Designing a minibinder against the HIN-200 domain of myeloid cell nuclear differentiation antigen

The starting design was an 86-residue helical minibinder that lay with its third helix across the HIN-200 domain of Macaca fascicularis myeloid cell nuclear differentiation antigen. All structures and binding outcomes here were computed, not observed in an experiment.

Target: AQCQVDTRRNVPQKDPVTVMVLKATAPFKYESPEHGKSTMFHATVASKTQYFHVKVFDISLKEKFIRKKVITISDYSECKGVMEIKEASSVSDFDQNFEVPNRIIEIANKTPKISQLYKQASGTMVYGLFMVQKKSIHKKNTIYEIKDNTGSMDVVGNGKWHNIKCEKGDKLRLFCFQLRTVNRKLKLVCGSHSFIKVI

Starting binder: SDEEKIAEEVRKFIKNLERLAAEYLKNNPGITKEQLKAILKAALLAFFRRIEADKSLSKKVQQQIIDEGQDVHDDVVWRVEDYFDQ

Co-folded model of the target and the binder:
Amino acid sequence: AQCQVDTRRNVPQKDPVTVMVLKATAPFKYESPEHGKSTMFHATVASKTQYFHVKVFDISLKEKFIRKKVITISDYSECKGVMEIKEASSVSDFDQNFEVPNRIIEIANKTPKISQLYKQASGTMVYGLFMVQKKSIHKKNTIYEIKDNTGSMDVVGNGKWHNIKCEKGDKLRLFCFQLRTVNRKLKLVCGSHSFIKVI
Amino acid sequence: SDEEKIAEEVRKFIKNLERLAAEYLKNNPGITKEQLKAILKAALLAFFRRIEADKSLSKKVQQQIIDEGQDVHDDVVWRVEDYFDQ
């Protein structure tokens, strides 16, 4: 699986894939160790057989990542189950009819139940729409307890995600949060590419 | 302004979705979760078609309204699923 190919990380090796864009975030700023202040956006795309969460580091491509557009992506890489599109990657329009089965779209839009998150391996990247049950503001981070009918889990927000404007009952759409064990509890922890939209 | 137009369209849409869900639940006691979700999806698609056809809106504004409309639809669906799963 993922671990057996660690030596191939960050090498563009992928056959071109044709996908329909399902959704994308607005571009947002993040801190890159290599380049300092940088901008990226997230997208979700689907082929006829599967969906992909995508990080797009070339914001000139934003106009190609519009809902229902069909594009062909090549020279992309994969990191921790997420497709990455960088300057070496190519994205072109696909001008023919392209249909994605509704079941793929439904799977791509499905939020895992919190009980299912507790069954996932540490390190798994998580996307989804979750309800805020409680917000606890600390000095450098904020804990957003999320809840559904199956359980609850803490979401740890730091940096730009510290003390965001939200309250109990609001929904958080999380992009690219990582499951990690913190103080013997599994939590969703933000990284440099994480994004939150309050709904 | 564009922000005011977007906010007004999205506010009207979420109110319509909430009213629609409440009416179907009241008038159809045996409705299933999947049936109600399908009705809400149809309302979303009708909303998209109306916004896409509105020539008074720029493509940029249309896309923003569509994106926000998707989010409020997903919020209502979340609430519907929670209702049925309790």
């Amino acid at each position: 699986a993922q671990c057996q190919v660690d030596t191939r990380r960050n090498v563009p090796q992928k056959d071109p894939v044709t996908v329909m864009v399902l959704k994308a975030t607005a571009p947002f700023k993040y801190e890159s160790p290599e380049h300092g202040k940088s901008t990226m956006f997230h997208a979700t795309v689907a082929s006829k057989t599967q969906y992909f969460h995508v990080k797009v580091f070339d914001i000139s491509l934003k106009e190609k990542f519009i809902r229902k557009k069909v594009i062909t992506i090549s020279d992309y890489s994969e990191c921790k189950g997420v497709m990455e599109i960088k300057e070496a990657s190519s994205v072109s329009d696909f001008d023919q009819n392209f249909e994605v089965p509704n079941r793929i779209i439904e799977i791509a839009n499905k939020t895992p139940k919190i009980s299912q998150l507790y069954k996932q391996a540490s390190g798994t990247m998580v996307y989804g729409l979750f309800m805020v049950q409680k917000k606890s503001i600390h000095k450098k981070n904020t804990i957003y307890e999320i809840k559904d009918n199956t359980g609850s889990m803490d979401v740890v927000g730091n940096g730009k995600w510290h003390n965001i404007k939200c309250e109990k009952g609001d929904k958080l759409r999380l992009f690219c949060f990582q499951l990690r064990t913190v103080n013997r509890k599994l939590k969703l922890v933000c990284g440099s590419h994480s994004f939150i939209k309050v709904i | 302004s564009d922000e005011e137009k977007i906010a007004e369209e999205v506010r009207k849409f979420i109110k319509n979705l909430e009213r629609l869900a409440a009416e179907y639940l009241k008038n159809n006691p045996g409705i299933t979760k999947e049936q109600l979700k399908a009705i809400l999806k149809a309302a979303l698609l009708a909303f998209f078609r109306r916004i896409e056809a509105d020539k008074s809106l720029s493509k940029k504004v249309q896309q923003q309204i569509i994106d926000e409309g998707q989010d409020v639809h997903d919020d209502v669906v979340w609430r519907v699923e929670d209702y049925f799963d309790q």

On that helix, the binder's Trp78 rested against target Leu129, Met131, Asp148 and Lys171. Acidic binder residues paired with basic target residues: Glu68 with Lys197, Asp71 with Arg173 and Lys197, Asp74 with Arg173, Asp75 with Lys171, and Asp85 with Lys113. Binder Phe48 and Glu52, on helix 2, joined binder Ile66 around the target's loop residue Arg67. Each trial was made from, and compared with, the best design so far, called the template.

Trial 1. With phenylalanine 48 to glutamate and aspartate 71 to glutamate, the binder's predicted association with the target seemed to deteriorate. The binder adopted a different pose, in which Glu48 had no steady partner and Glu71 left target Arg173, Lys197 and Ile199 for Lys23. Neither change could be blamed alone, and neither was kept.

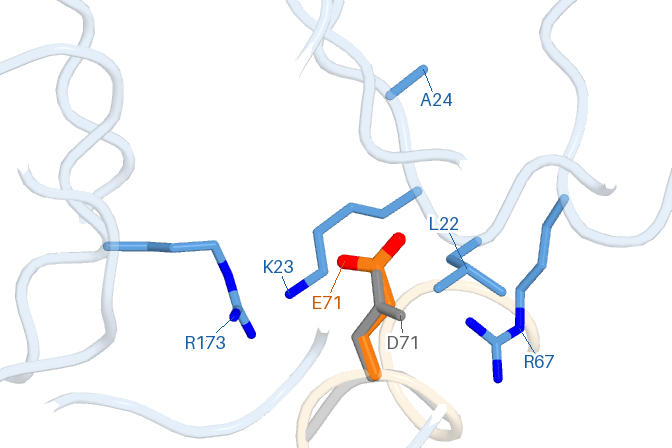
Aspartate 71 to glutamate, with the old binder overlaid on the new pose, the old side chain gray, the new one orange, and target residues including Lys23 and Arg173 blue. The close-ups each come from a single predicted structure, whose polar contacts are dashed; the text counts only contacts that most of the models share.

Trial 2. The variant with phenylalanine 48 to leucine and glutamate 52 to lysine showed reduced predicted binding. Both positions lost hold of target Arg67, one giving up packing and the other a salt bridge. Lysine probably suited this basic loop poorly, although binder Glu68 also lost its bridge to target Lys197. The template stayed.

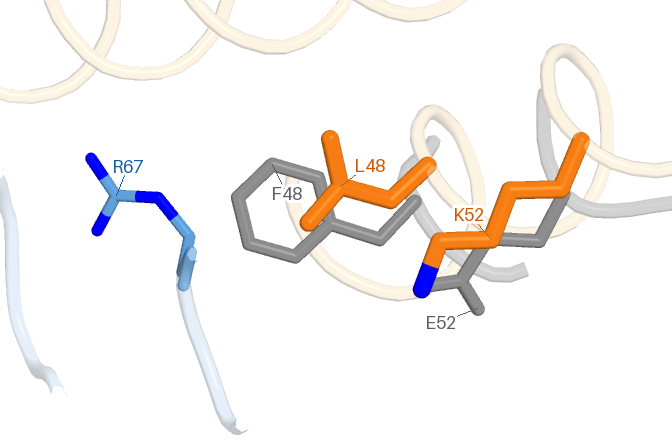
Phenylalanine 48 to leucine and glutamate 52 to lysine, with target Arg67.

Trial 3. Given glutamine 63 to arginine and aspartate 82 to asparagine, modelled binding rose. The glutamine had only grazed the target, whereas the longer, positive arginine bridged to target Glu63 and lay against target Ile66. Position 82 merely brushed target Asn149 before and after, so the arginine was the likelier, though unproven, contributor. Both changes entered the template.

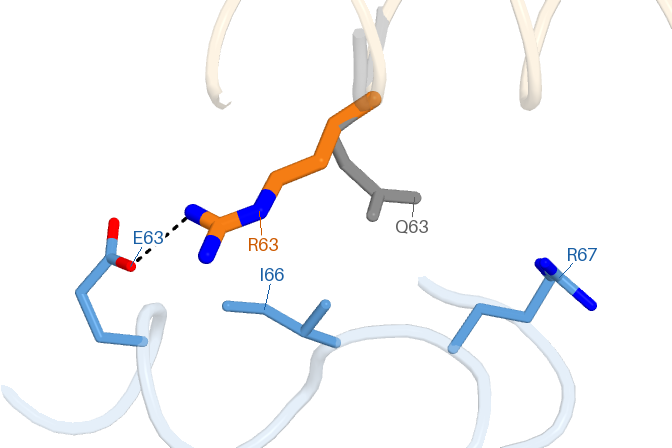
Glutamine 63 to arginine, with target Glu63, Ile66 and Arg67.

Trial 4. In the variant with arginine 63 to valine and isoleucine 66 to tyrosine, predicted recognition of the target was intact. Valine lost the bridge to target Glu63, and tyrosine hardly reached target Arg67. A new hydrogen bond from binder Lys41 to target Asn102 may have compensated, or the bridge mattered less than trial 3 suggested. Neither change was kept.

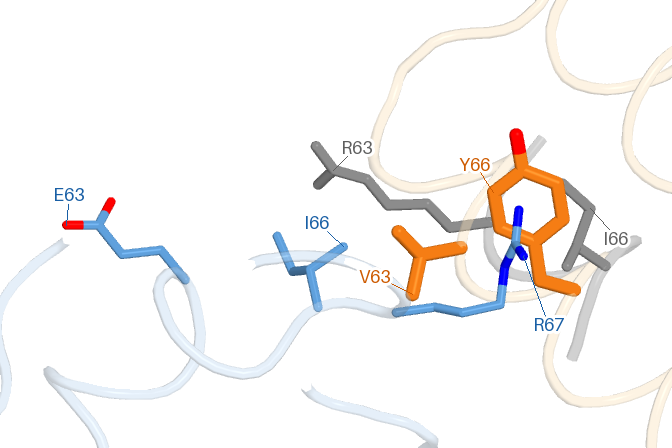
Arginine 63 to valine and isoleucine 66 to tyrosine, with target Glu63, Ile66 and Arg67.

Trial 5. When isoleucine 14 to arginine and phenylalanine 48 to glutamate were introduced into the template, computed binding improved. Glu48 replaced aromatic packing with salt bridges to target Arg67 and Lys68, while binder Glu52 lost its bridge. Arg14, on helix 1, only skimmed target Ile199. Charge matching plausibly helped, but Glu48 had found no partner in trial 1, so context apparently mattered. Both changes were carried forward.

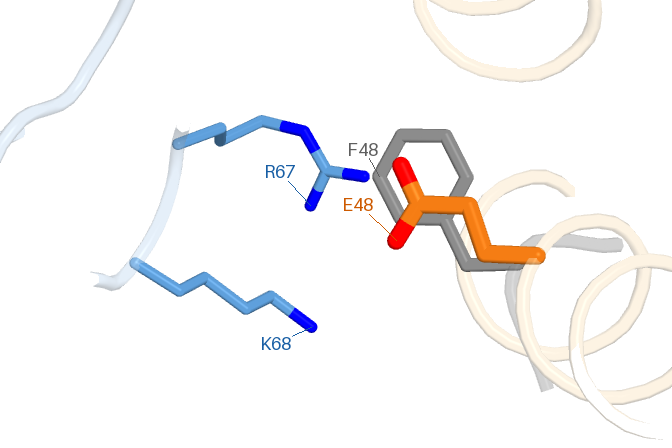
Phenylalanine 48 to glutamate, with target Arg67 and Lys68.

Trial 6. I'd call glutamine 70 to tyrosine with aspartate 71 to glutamate neutral for predicted binding. Tyrosine leaned on target Arg67 as glutamine had. Glu71 kept the salt bridge to target Arg173 but not to Lys197, so the longer acid did not always dislodge the binder. The template was unchanged.

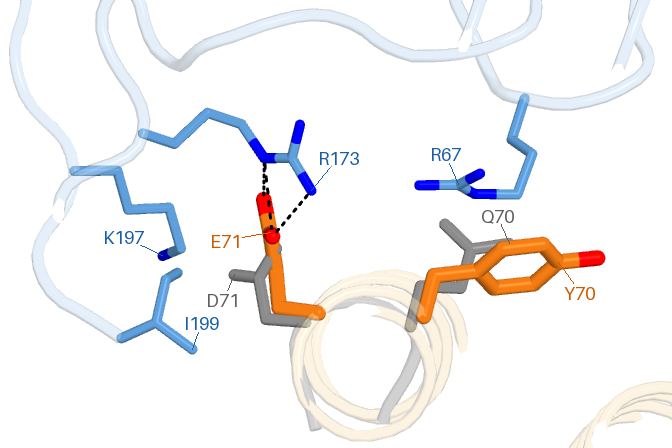
Glutamine 70 to tyrosine and aspartate 71 to glutamate, with target Arg67, Arg173, Lys197 and Ile199.

Trial 7. With tryptophan 78 to phenylalanine and asparagine 82 to glutamine, the modelled association seemed to hold. Phenylalanine lacked tryptophan's hydrogen bond to the backbone of target Leu129 but still covered Leu129, Met131 and Lys171, suggesting that packing counted for more than that bond. Gln82 made little contact. Neither change was adopted.

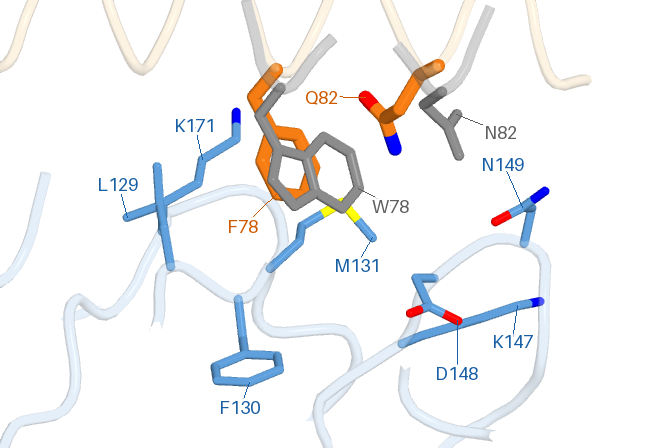
Tryptophan 78 to phenylalanine and asparagine 82 to glutamine, with target Leu129, Met131, Asn149 and Lys171.

Trial 8. The variant with asparagine 82 to serine and aspartate 85 to threonine showed reduced computed binding. Serine had no lasting contact, and threonine hydrogen-bonded to target Asn149 but could not form the salt bridge to target Lys113. The cost could not be assigned to either position, and the template stayed.

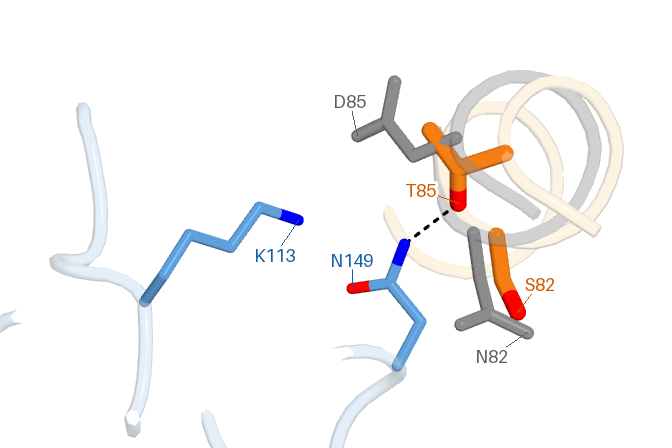
Asparagine 82 to serine and aspartate 85 to threonine, with target Lys113 and Asn149.

Trial 9. Given aspartate 75 to alanine and arginine 79 to aspartate, predicted binding rose. Arg79 had held a positive charge close to target Lys171. Asp79 turned that likely repulsion into a salt bridge, taking over from Asp75, while Ala75 nestled against the same lysine. Binder Asp67 also gained a bridge to target Arg67. Both changes joined the template.

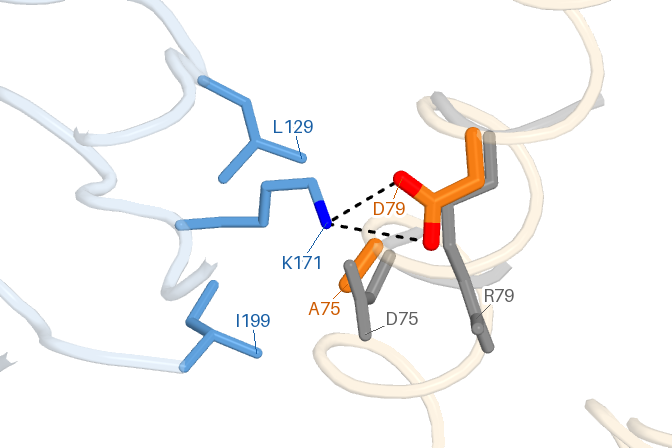
Aspartate 75 to alanine and arginine 79 to aspartate, with target Leu129, Lys171 and Ile199.

Trial 10. In the variant with glutamate 48 to leucine and tryptophan 78 to glutamine, modelled recognition was far poorer. Glu48 had by then been making only faint contact. Gln78 kept the hydrogen bond to target Leu129 but no longer covered Met131 or Asp148, which pointed to the missing ring as the main cost. Both changes were dropped.

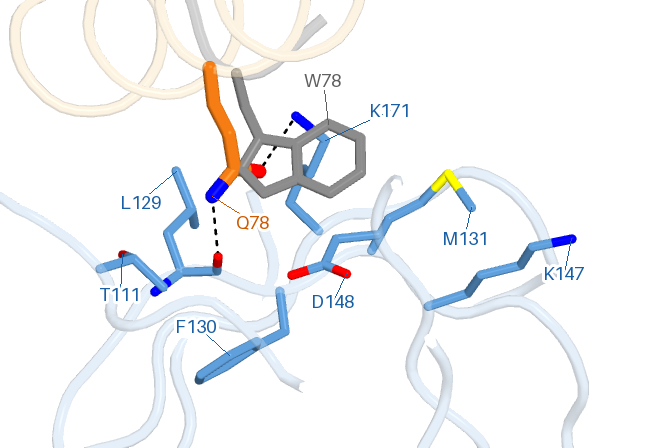
Tryptophan 78 to glutamine, with target Leu129, Met131, Asp148 and Lys171.

Trial 11. When tryptophan 78 to glutamate and aspartate 85 to glutamate were introduced, predicted binding was greatly weakened. Glu85 preserved the bridge to target Lys113. Glu78 hydrogen-bonded to target Thr111 but retained packing only against Leu129, so a charged group probably suited this largely nonpolar patch badly. The template stood.

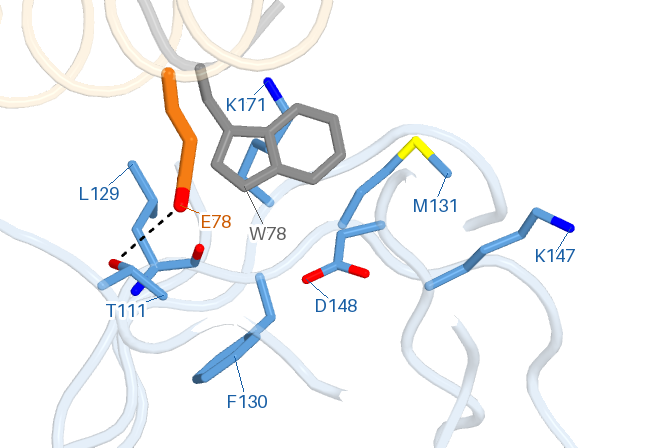
Tryptophan 78 to glutamate, with target Thr111, Leu129, Met131 and Lys171.

Trial 12. I'd call isoleucine 66 to methionine with alanine 75 to valine neutral for computed binding. Valine touched target Ile199 as well as Lys171, and methionine made a backbone hydrogen bond with target Arg67. The extra contacts brought no clear gain, and neither change was kept.

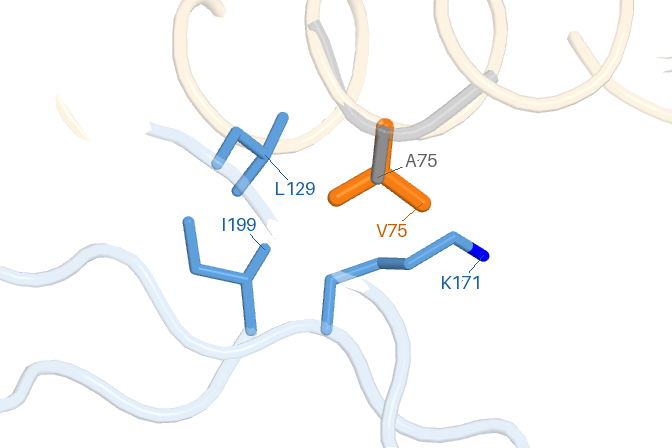
Alanine 75 to valine, with target Leu129, Lys171 and Ile199.

Trial 13. With glutamate 68 to glutamine and tryptophan 78 to leucine, the predicted association seemed to deteriorate slightly. Gln68 lost the bridge to target Lys197, while Leu78 sat against target Leu129, Phe130 and Lys171 but missed Met131. The mild penalty suggested that leucine replaced tryptophan better than the polar residues had. The template remained.

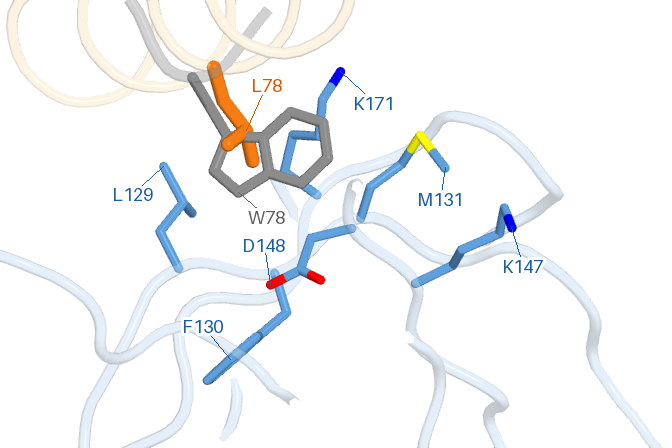
Tryptophan 78 to leucine, with target Leu129, Phe130, Met131 and Lys171.

Trial 14. The variant with glutamate 68 to aspartate and aspartate 85 to tyrosine showed essentially unchanged modelled binding. The shorter acid still reached target Lys197. Tyr85 lost touch with target Lys113 and Asn149, so the missing Lys113 bridge alone probably did not explain trial 8. Neither change was adopted.

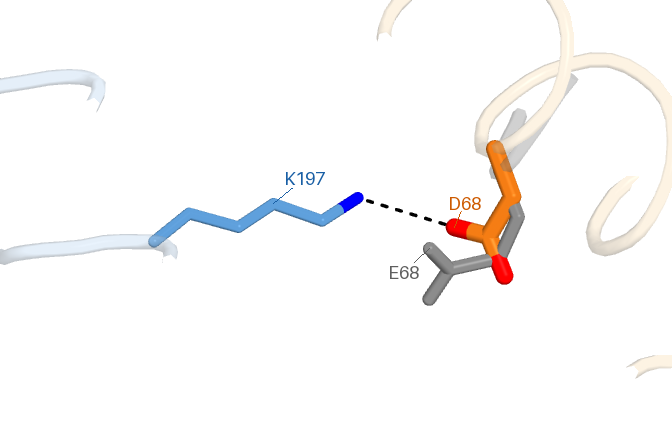
Glutamate 68 to aspartate, with target Lys197.

The best design overall was the template from trial 9, carrying Arg14, Glu48, Arg63, Ala75, Asp79 and Asn82. It was predicted to bind far better than the start, with a confidently modelled interface.

Final binder: SDEEKIAEEVRKFRKNLERLAAEYLKNNPGITKEQLKAILKAALLAFERRIEADKSLSKKVQRQIIDEGQDVHDAVVWDVENYFDQ

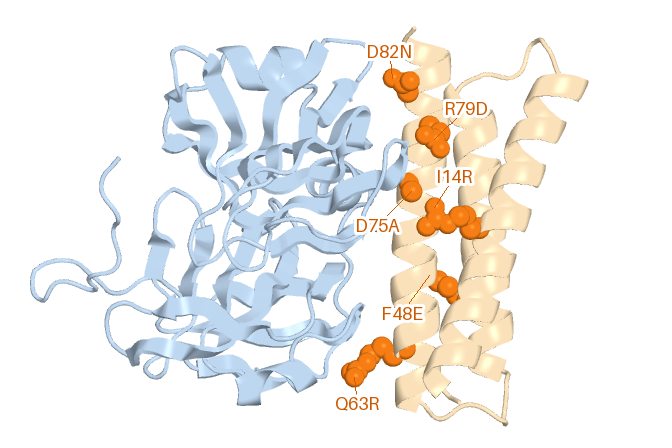
The final complex, with the target pale blue, the binder pale orange, and side chains that differ from the start as orange spheres.

For this target, the predictions favored a helix with an aromatic anchor among acidic side chains. Binder position 78 did best with tryptophan or phenylalanine against target Leu129 and Met131. Acids at binder positions 67, 68, 71, 74 and 79 matched target Arg67, Lys197, Arg173 and Lys171, with small, nonpolar alanine or valine fitting at binder position 75. The binder's Arg63 and Asp85 appeared replaceable in some combinations, and the value of its Glu48 depended on context. The predictions argued most strongly against a polar or charged residue at binder position 78, and more tentatively against positive charges facing target Arg67 or Lys171.